# Mutating a nanobody against an XRE family transcriptional regulator

The target is an XRE family transcriptional regulator from Lachnospiraceae: MVGKMPEFKDMLKYFRIKEGLSQSELAEKLGMSASRISMYEVGKREPDFESEEKIADFFNTDLNTLRGRDVETNSNKISDPDIRRIQRAREKMSEQEKSKMMKILEASFDDYFGDDFIDEDND

The starting nanobody, numbered sequentially along its chain: EVQLVESGGGLVQAGGSLRLSCAASGFTISTFISTWYRQAPGKEREWVAAILEDGGTRYADSVKGRFTISRDNSKNTVYLQMNSLKPEDTAVYYCNVPGITGGRYFEDYWGQGTQVTVSS

This is the structural model for those sequences.
């Protein structure tokens, strides 16, 4: 069996099935028609950028993964929806803005941003 | 060679049960999501059930509580136990492996389909 690069249509089907949704159920949850989801999965229609972002957010994944490009296949993929939202916001930020965000978080939640947790080596 | 071979279809009275089998060869079925689809005459093919790589199961609302998908890794086979069958369950049932694991696409595989007919 020879692996190929998946396309958006393939990834959409994959994620839909992993969530246990019919095309109609997915369409309802995304606020789209079932026909539109069907056309995406057969490759007859491409989503616009906003639709693609909405789909990625629903499945808690990023656009590169949804497009089948250099997908993250390991355990370090972030799955918490709030962390995903923060990550995407940071991608739009300058380095100065990122630094400011971290200063605010560290000042507000300093108990949680320590550099060390001494028992991380405990099995 | 990759193959999916379905069996277990037939004619059954309403309220009855059938178990469909999908035997895989040429690959390890637990590496992928396995699914069942069905297509009634004049209707579009619809998703019915899935069993995930980790063994988690998913069901369409129309079959929840009546159908059970399972996998026997030692036989490389996926099953669909169909209970409390209704005439509206009449369809050709297809085994499908979407062919994506670990972010790679290998090929979307389908069985030939097996007819399930539920008489009233």
């Amino acid at each position: 069996m020879v692996g190929k690069m998946p396309e958006f249509k393939d990834m959409l089907k994959y994620f839909r099935i992993k969530e246990g949704l019919s095309q109609s159920e997915l369409a309802e949850k995304l606020g789209m028609s079932a026909s539109r989801i069907s056309m995406y999965e057969v490759g007859k229609r491409e989503p616009d950028f906003e639709s693609e972002e909405k789909i990625a957010d629903f499945f808690n994944t990023d656009l590169n993964t949804l497009r089948g490009r250099d997908v993250e296949t390991n355990s370090n993929k972030i799955s918490d929806p709030d962390i995903r939202r923060i990550q995407r916001a940071r991608e739009k930020m300058s380095e100065q803005e990122k630094s400011k965000m971290m200063k605010i978080l560290e000042a507000s939640f300093d108990d949680y941003f320590g550099d060390d947790f001494i028992d991380e080596d405990n099995d | 060679e990759v193959q999916l071979v379905e069996s277990g279809g037939g004619l059954v009275q309403a309220g009855g049960s059938l178990r469909l089998s999908c035997a895989a060869s040429g690959f390890t079925i637990s590496t992928f999501i396995s699914t069942w689809y069905r297509q009634a005459p004049g209707k579009e093919r619809e998703w019915v059930a899935a069993i995930l790589e980790d063994g988690g199961t998913r069901y369409a609302d129309s079959v929840k509580g009546r159908f059970t998908i399972s996998r026997d890794n030692s036989k490389n086979t996926v099953y669909l136990q169909m209970n409390s069958l209704k005439p509206e369950d009449t369809a050709v049932y297809y085994c499908n492996v979407p062919g994506i694991t670990g972010g790679r696409y290998f090929e979307d595989y389908w069985g030939q389909g097996t007819q399930v007919t539920v008489s009233s």

All structures and binding effects described here are computed predictions, not experimental measurements.

## Tyr59Gln

Tyr59Gln, in the nanobody's CDR2, is predicted to be harmless but no improvement. Either side chain only grazes target Gly20, so there is probably little to gain or lose. The starting sequence remains the working design.

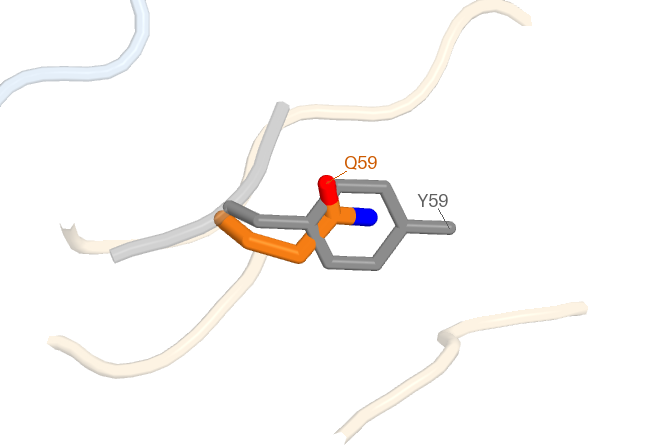
Tyr59Gln, with the old side chain gray and the new one orange; target residues, blue in other close-ups, are too distant to appear. Each close-up shows one of several predicted models, with close polar atoms joined by dashes; a bond that most other predictions lack is treated as absent in the text.

## Ile33Val and Gly102His

Together, Ile33Val in CDR1 and Gly102His in CDR3 are predicted to diminish binding, and both are dropped. Ile33 rests against target Tyr14, Ile17 and Lys18, while Gly102 has no consistent partner. The shorter valine may cover that patch less well, but the mutant cannot be placed reliably on the target.

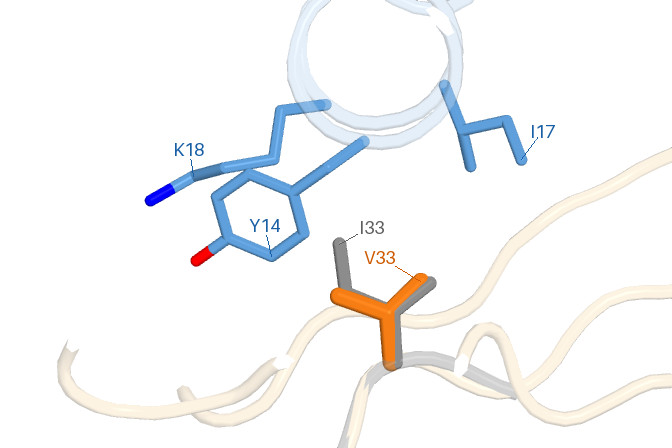
Ile33Val, overlaid on the earlier pose, beside target Tyr14, Ile17 and Lys18.

## Ile33Gln and Ala50Ile

Ile33Gln with Ala50Ile is disfavored by the calculation. A polar amide replaces the hydrophobic Ile33, and CDR2 gains bulk where alanine just reaches target Ile17. Either could disturb the fit, though the mutant's binding geometry is too uncertain to say.

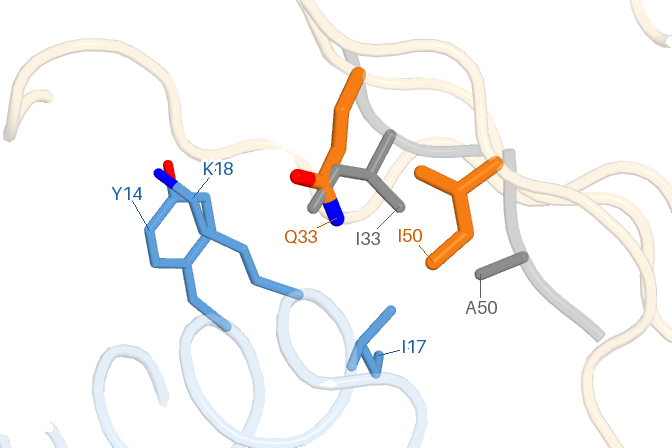
Ile33Gln and Ala50Ile with target Tyr14, Ile17 and Lys18.

## Asn96Tyr

Asn96Tyr, in CDR3, is predicted to boost binding and enters the working design. Asparagine's hydrogen bond to target Lys13 gives way to light contact with Lys13 and Ile17. Elsewhere, binder Arg104 gains a hydrogen bond to the target's Gly3 backbone, while binder Tyr37 loses one to target Arg16. These trades do not clearly explain the gain.

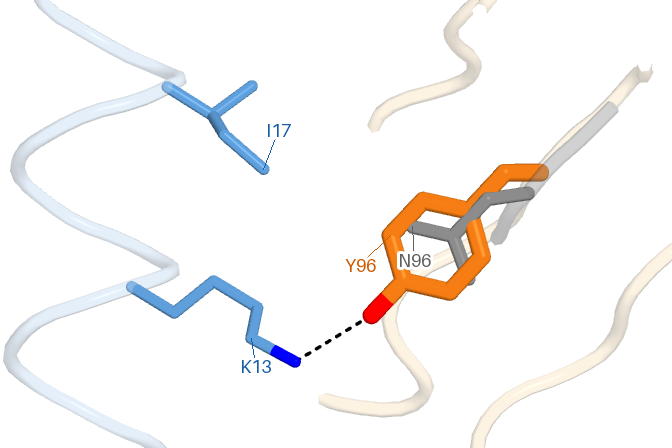
Asn96Tyr beside target Lys13 and Ile17.

## Gly103Pro

The predicted effect of Gly103Pro is negative, so glycine stays. Glycine brushes target Pro6, and proline adds only faint contact with Lys4 and Met5. Binder Arg104 loses its hydrogen bond to target Gly3, suggesting that proline's rigid backbone constrains CDR3 unhelpfully.

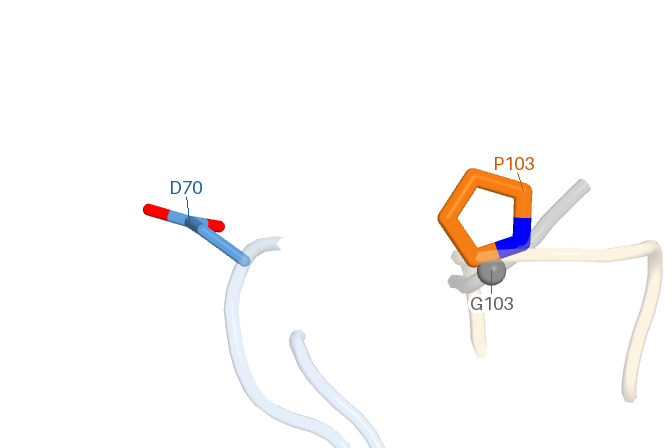
Gly103Pro near target Asp70.

## Leu52Phe and Tyr109Asp

The mutant carrying Leu52Phe and Tyr109Asp is far inferior by the score. In the working design, CDR2's Leu52 lies against target Lys18, and CDR3's Tyr109 skims target Met1. No dependable complex emerges for the mutant, so the cost could come from the bulkier ring, the new charge or both.

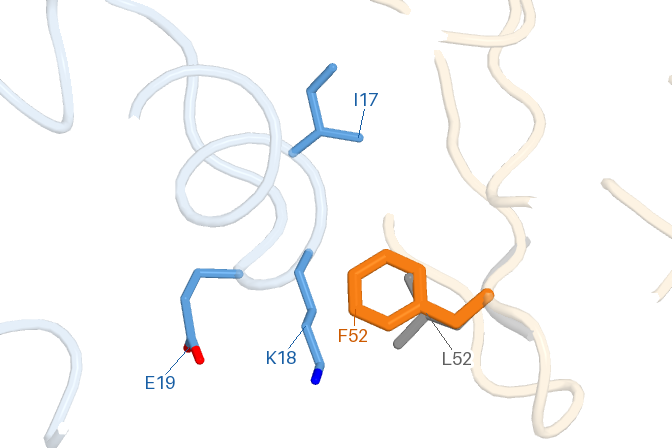
Leu52Phe, overlaid on the earlier pose, with target Ile17, Lys18 and Glu19.

## Gly56Asp, Pro98Phe and Ile100Leu

Gly56Asp, Pro98Phe and Ile100Leu are jointly favored by the calculation, and all three are carried forward. In CDR3, Phe98 keeps proline's contact with target Ile17 and adds Tyr14. Leu100 retains target Met11 and Tyr14 while exchanging Asp10 for Pro6. CDR2 position 56 has no consistent partner before or after.

Binder Tyr37 also regains its hydrogen bond to target Arg16, and binder Glu44 forms one with target Ser38. Better hydrophobic coverage is a plausible explanation, but no single mutation can claim the credit.

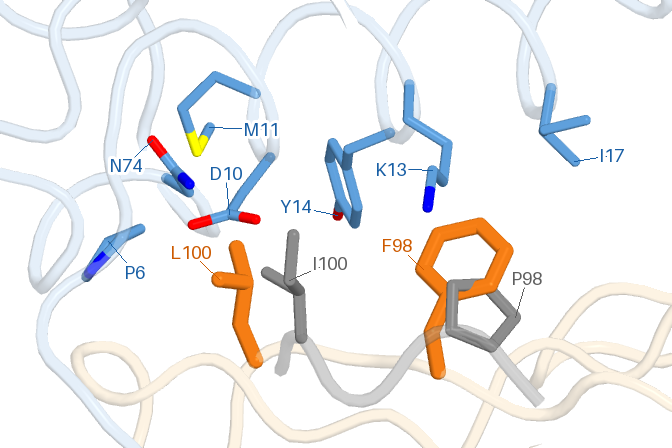
Ile100Leu and Pro98Phe among target Pro6, Asp10, Met11, Lys13, Tyr14, Ile17 and Asn74.

## Tyr96Asn

The reversion Tyr96Asn leaves predicted binding about the same, and the working design keeps tyrosine. By now Tyr96 both leans on target Lys13 and hydrogen-bonds to it. Asparagine also makes that bond, while binder Asp108 gains a salt bridge to the lysine. Tyrosine's earlier advantage apparently depends on its surroundings.

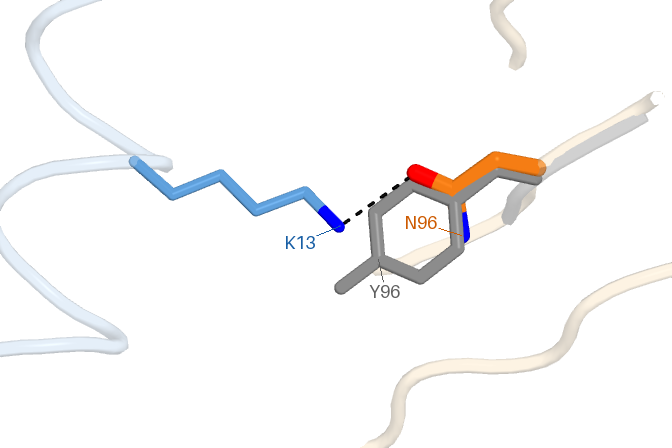
Tyr96Asn beside target Lys13.

## Leu52Phe, Tyr59Pro and Tyr105Gly

Combining Leu52Phe, Tyr59Pro and Tyr105Gly is predicted to be very harmful. Glycine removes a CDR3 ring that lies along target Gly3, Lys4 and Met5. Proline may strain the binder's backbone near target Gly20, and phenylalanine again replaces the leucine against target Lys18. Without a trustworthy model of the complex, all three remain suspects.

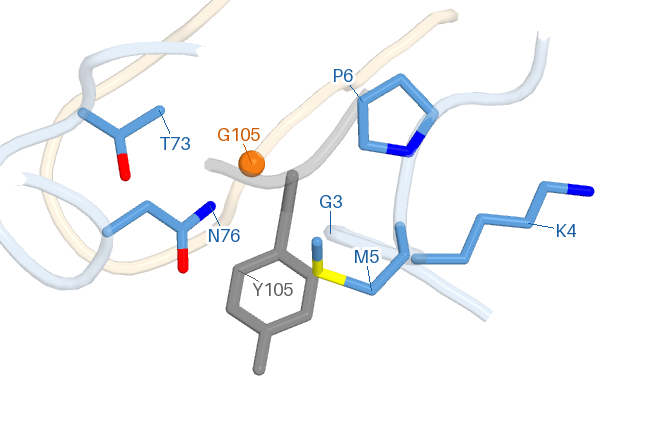
Tyr105Gly with target Gly3, Lys4, Met5, Pro6, Thr73 and Asn76.

## Asp108Tyr

Asp108Tyr, in CDR3, is predicted to diminish binding sharply and is discarded. Aspartate sits just within reach of target Lys13, whereas tyrosine settles against Met1 and Lys4. Binder Tyr96 loses its hydrogen bond to target Lys13, and binder Arg104 its salt bridge to target Glu72. A small acidic residue near the lysine may matter more than its slight contact suggests.

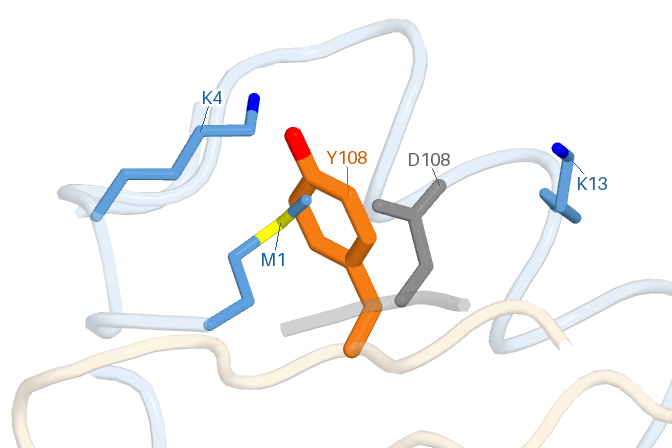
Asp108Tyr with target Met1, Lys4 and Lys13.

## Ala50Pro, Gly103Glu and Phe106Leu

The calculation strongly disfavors Ala50Pro, Gly103Glu and Phe106Leu as a set. Ala50 and Gly103 make only glancing contacts, but CDR3's Phe106 covers target Pro6 and Asp10 and shares a backbone hydrogen bond with Lys4. Losing that ring or restricting the backbone could be responsible, though the mutant's placement is unresolved.

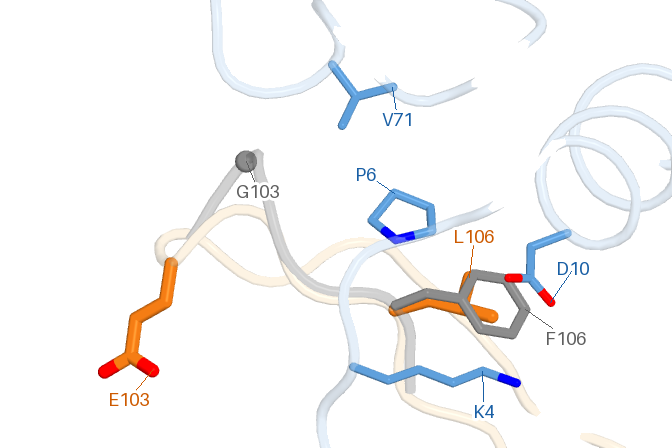
Phe106Leu and Gly103Glu with target Lys4, Pro6, Asp10 and Val71.

## Ile33Tyr, Arg58Thr and Leu100His

For Ile33Tyr, Arg58Thr and Leu100His, the predicted effect is strongly negative. Tyr33 adds contact with target Ile17, but Thr58 in CDR2 lacks arginine's hydrogen bond to the target's Lys18 backbone. The more polar His100 keeps target Tyr14 and loses Pro6 and Met11. The whole nanobody shifts, so these losses are hard to assign to individual mutations.

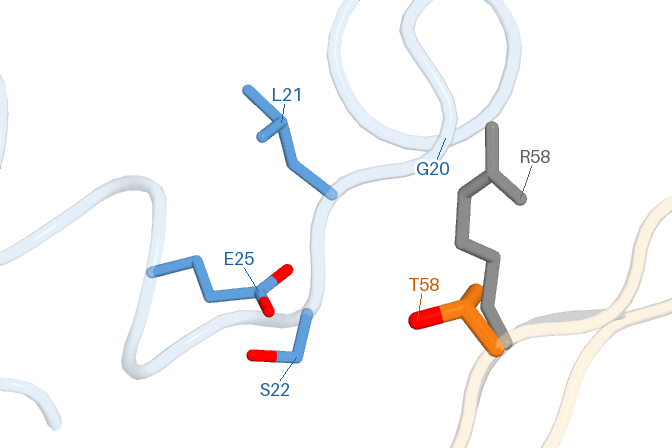
Arg58Thr, with the old binder overlaid on the new pose, near target Gly20, Leu21, Ser22 and Glu25.

## Leu52Met, Arg104Tyr and Tyr109Leu

With Leu52Met, Arg104Tyr and Tyr109Leu, the mutant is inferior by the score. Met52 reaches target Ile17 as well as Lys18, and Leu109 still meets target Met1. Tyr104 gives up arginine's salt bridge to target Glu72 and lies along Gly3, Lys4 and Met5. The backbone bond to target Lys4 passes from binder Phe106 to Tyr105, hinting at a less favorable CDR3 arrangement.

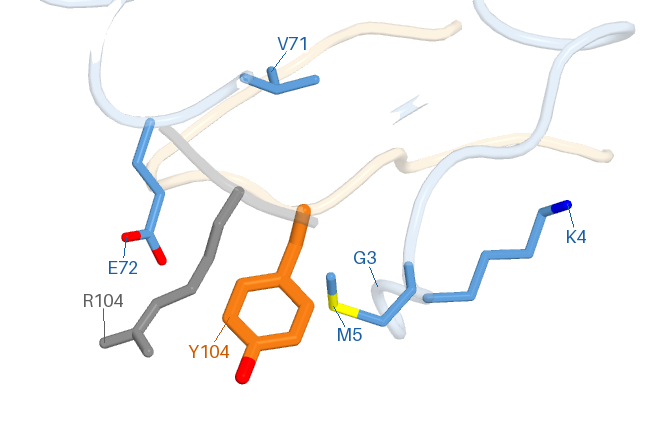
Arg104Tyr with target Gly3, Lys4, Met5, Val71 and Glu72.

## Thr35Asn and Phe98Leu

Thr35Asn and Phe98Leu are predicted to be helpful as a pair, and both join the working design. In CDR1, Asn35 sits against target Ile17, which threonine only grazes. Leu98 keeps target Tyr14 and Ile17 and adds Lys13. The pair may fit this helix more snugly, but their contributions cannot be separated.

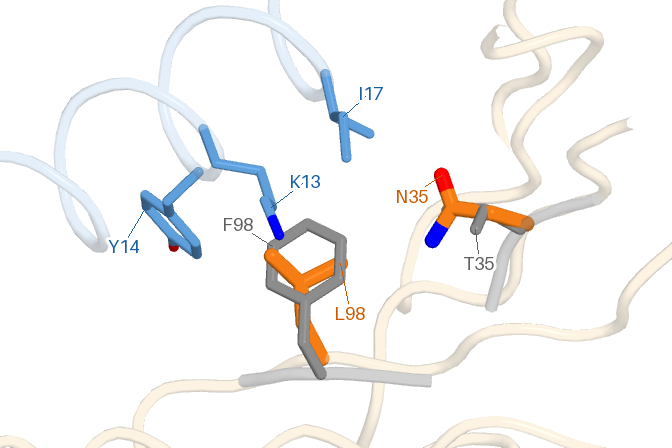
Phe98Leu and Thr35Asn beside target Lys13, Tyr14 and Ile17.

## Ile33Leu and Asp108Ser

Ile33Leu plus Asp108Ser is heavily disfavored by the calculation, and neither is kept. Leu33 retains target Tyr14 and Lys18 and picks up Ile17, which binder Trp47 loses. Ser108 lacks aspartate's charge and its light contact with target Lys13. That echoes Asp108Tyr, although the altered branching at position 33 may also matter.

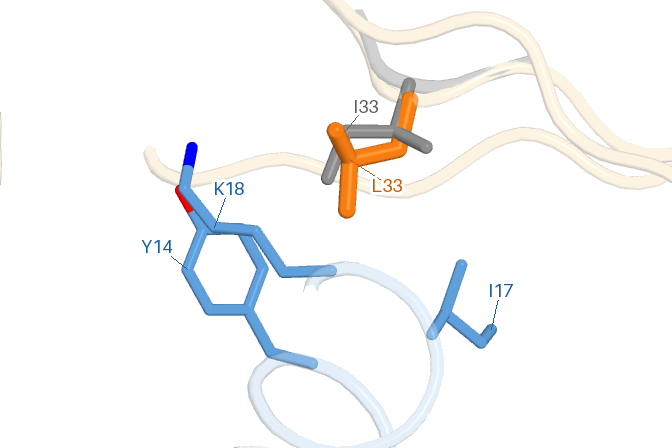
Ile33Leu with target Tyr14, Ile17 and Lys18.

## What this target wants from a binder

The best design carries Thr35Asn, Gly56Asp, Asn96Tyr, Pro98Leu and Ile100Leu. It is far superior to the start by the score, and its interface is predicted with confidence.

Its sequence: EVQLVESGGGLVQAGGSLRLSCAASGFTISTFISNWYRQAPGKEREWVAAILEDGDTRYADSVKGRFTISRDNSKNTVYLQMNSLKPEDTAVYYCYVLGLTGGRYFEDYWGQGTQVTVSS

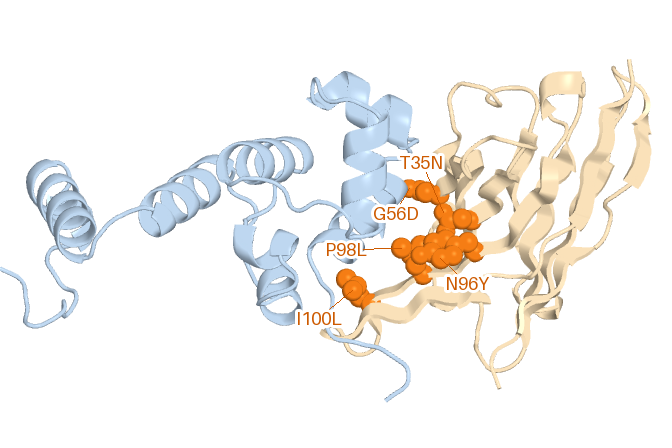
The final complex, with the target pale blue, the binder pale orange and side chains that differ from the start as orange spheres.

The predictions favor hydrophobic coverage of the target helix bearing Met11, Lys13, Tyr14, Ile17 and Lys18. Binder Ile33, Leu52, Leu98 and Leu100 supply it with medium-sized aliphatic side chains, joined by Asn35 and the framework's Trp47. The aromatic Tyr105 and Phe106 of CDR3 line the target's N-terminal loop.

They also favor polar partners around that patch: binder Tyr37 for target Arg16, binder Arg58 for the target's Lys18 backbone, and tyrosine or asparagine at position 96 for target Lys13, with the binder's acidic Asp108 nearby.

The clearest things to avoid are tyrosine at binder position 108 and proline at 103, each disfavored on its own. Replacing Ile33 or Leu52, or removing the rings at 105 and 106, also looks risky, though that evidence comes only from mutants with several changes.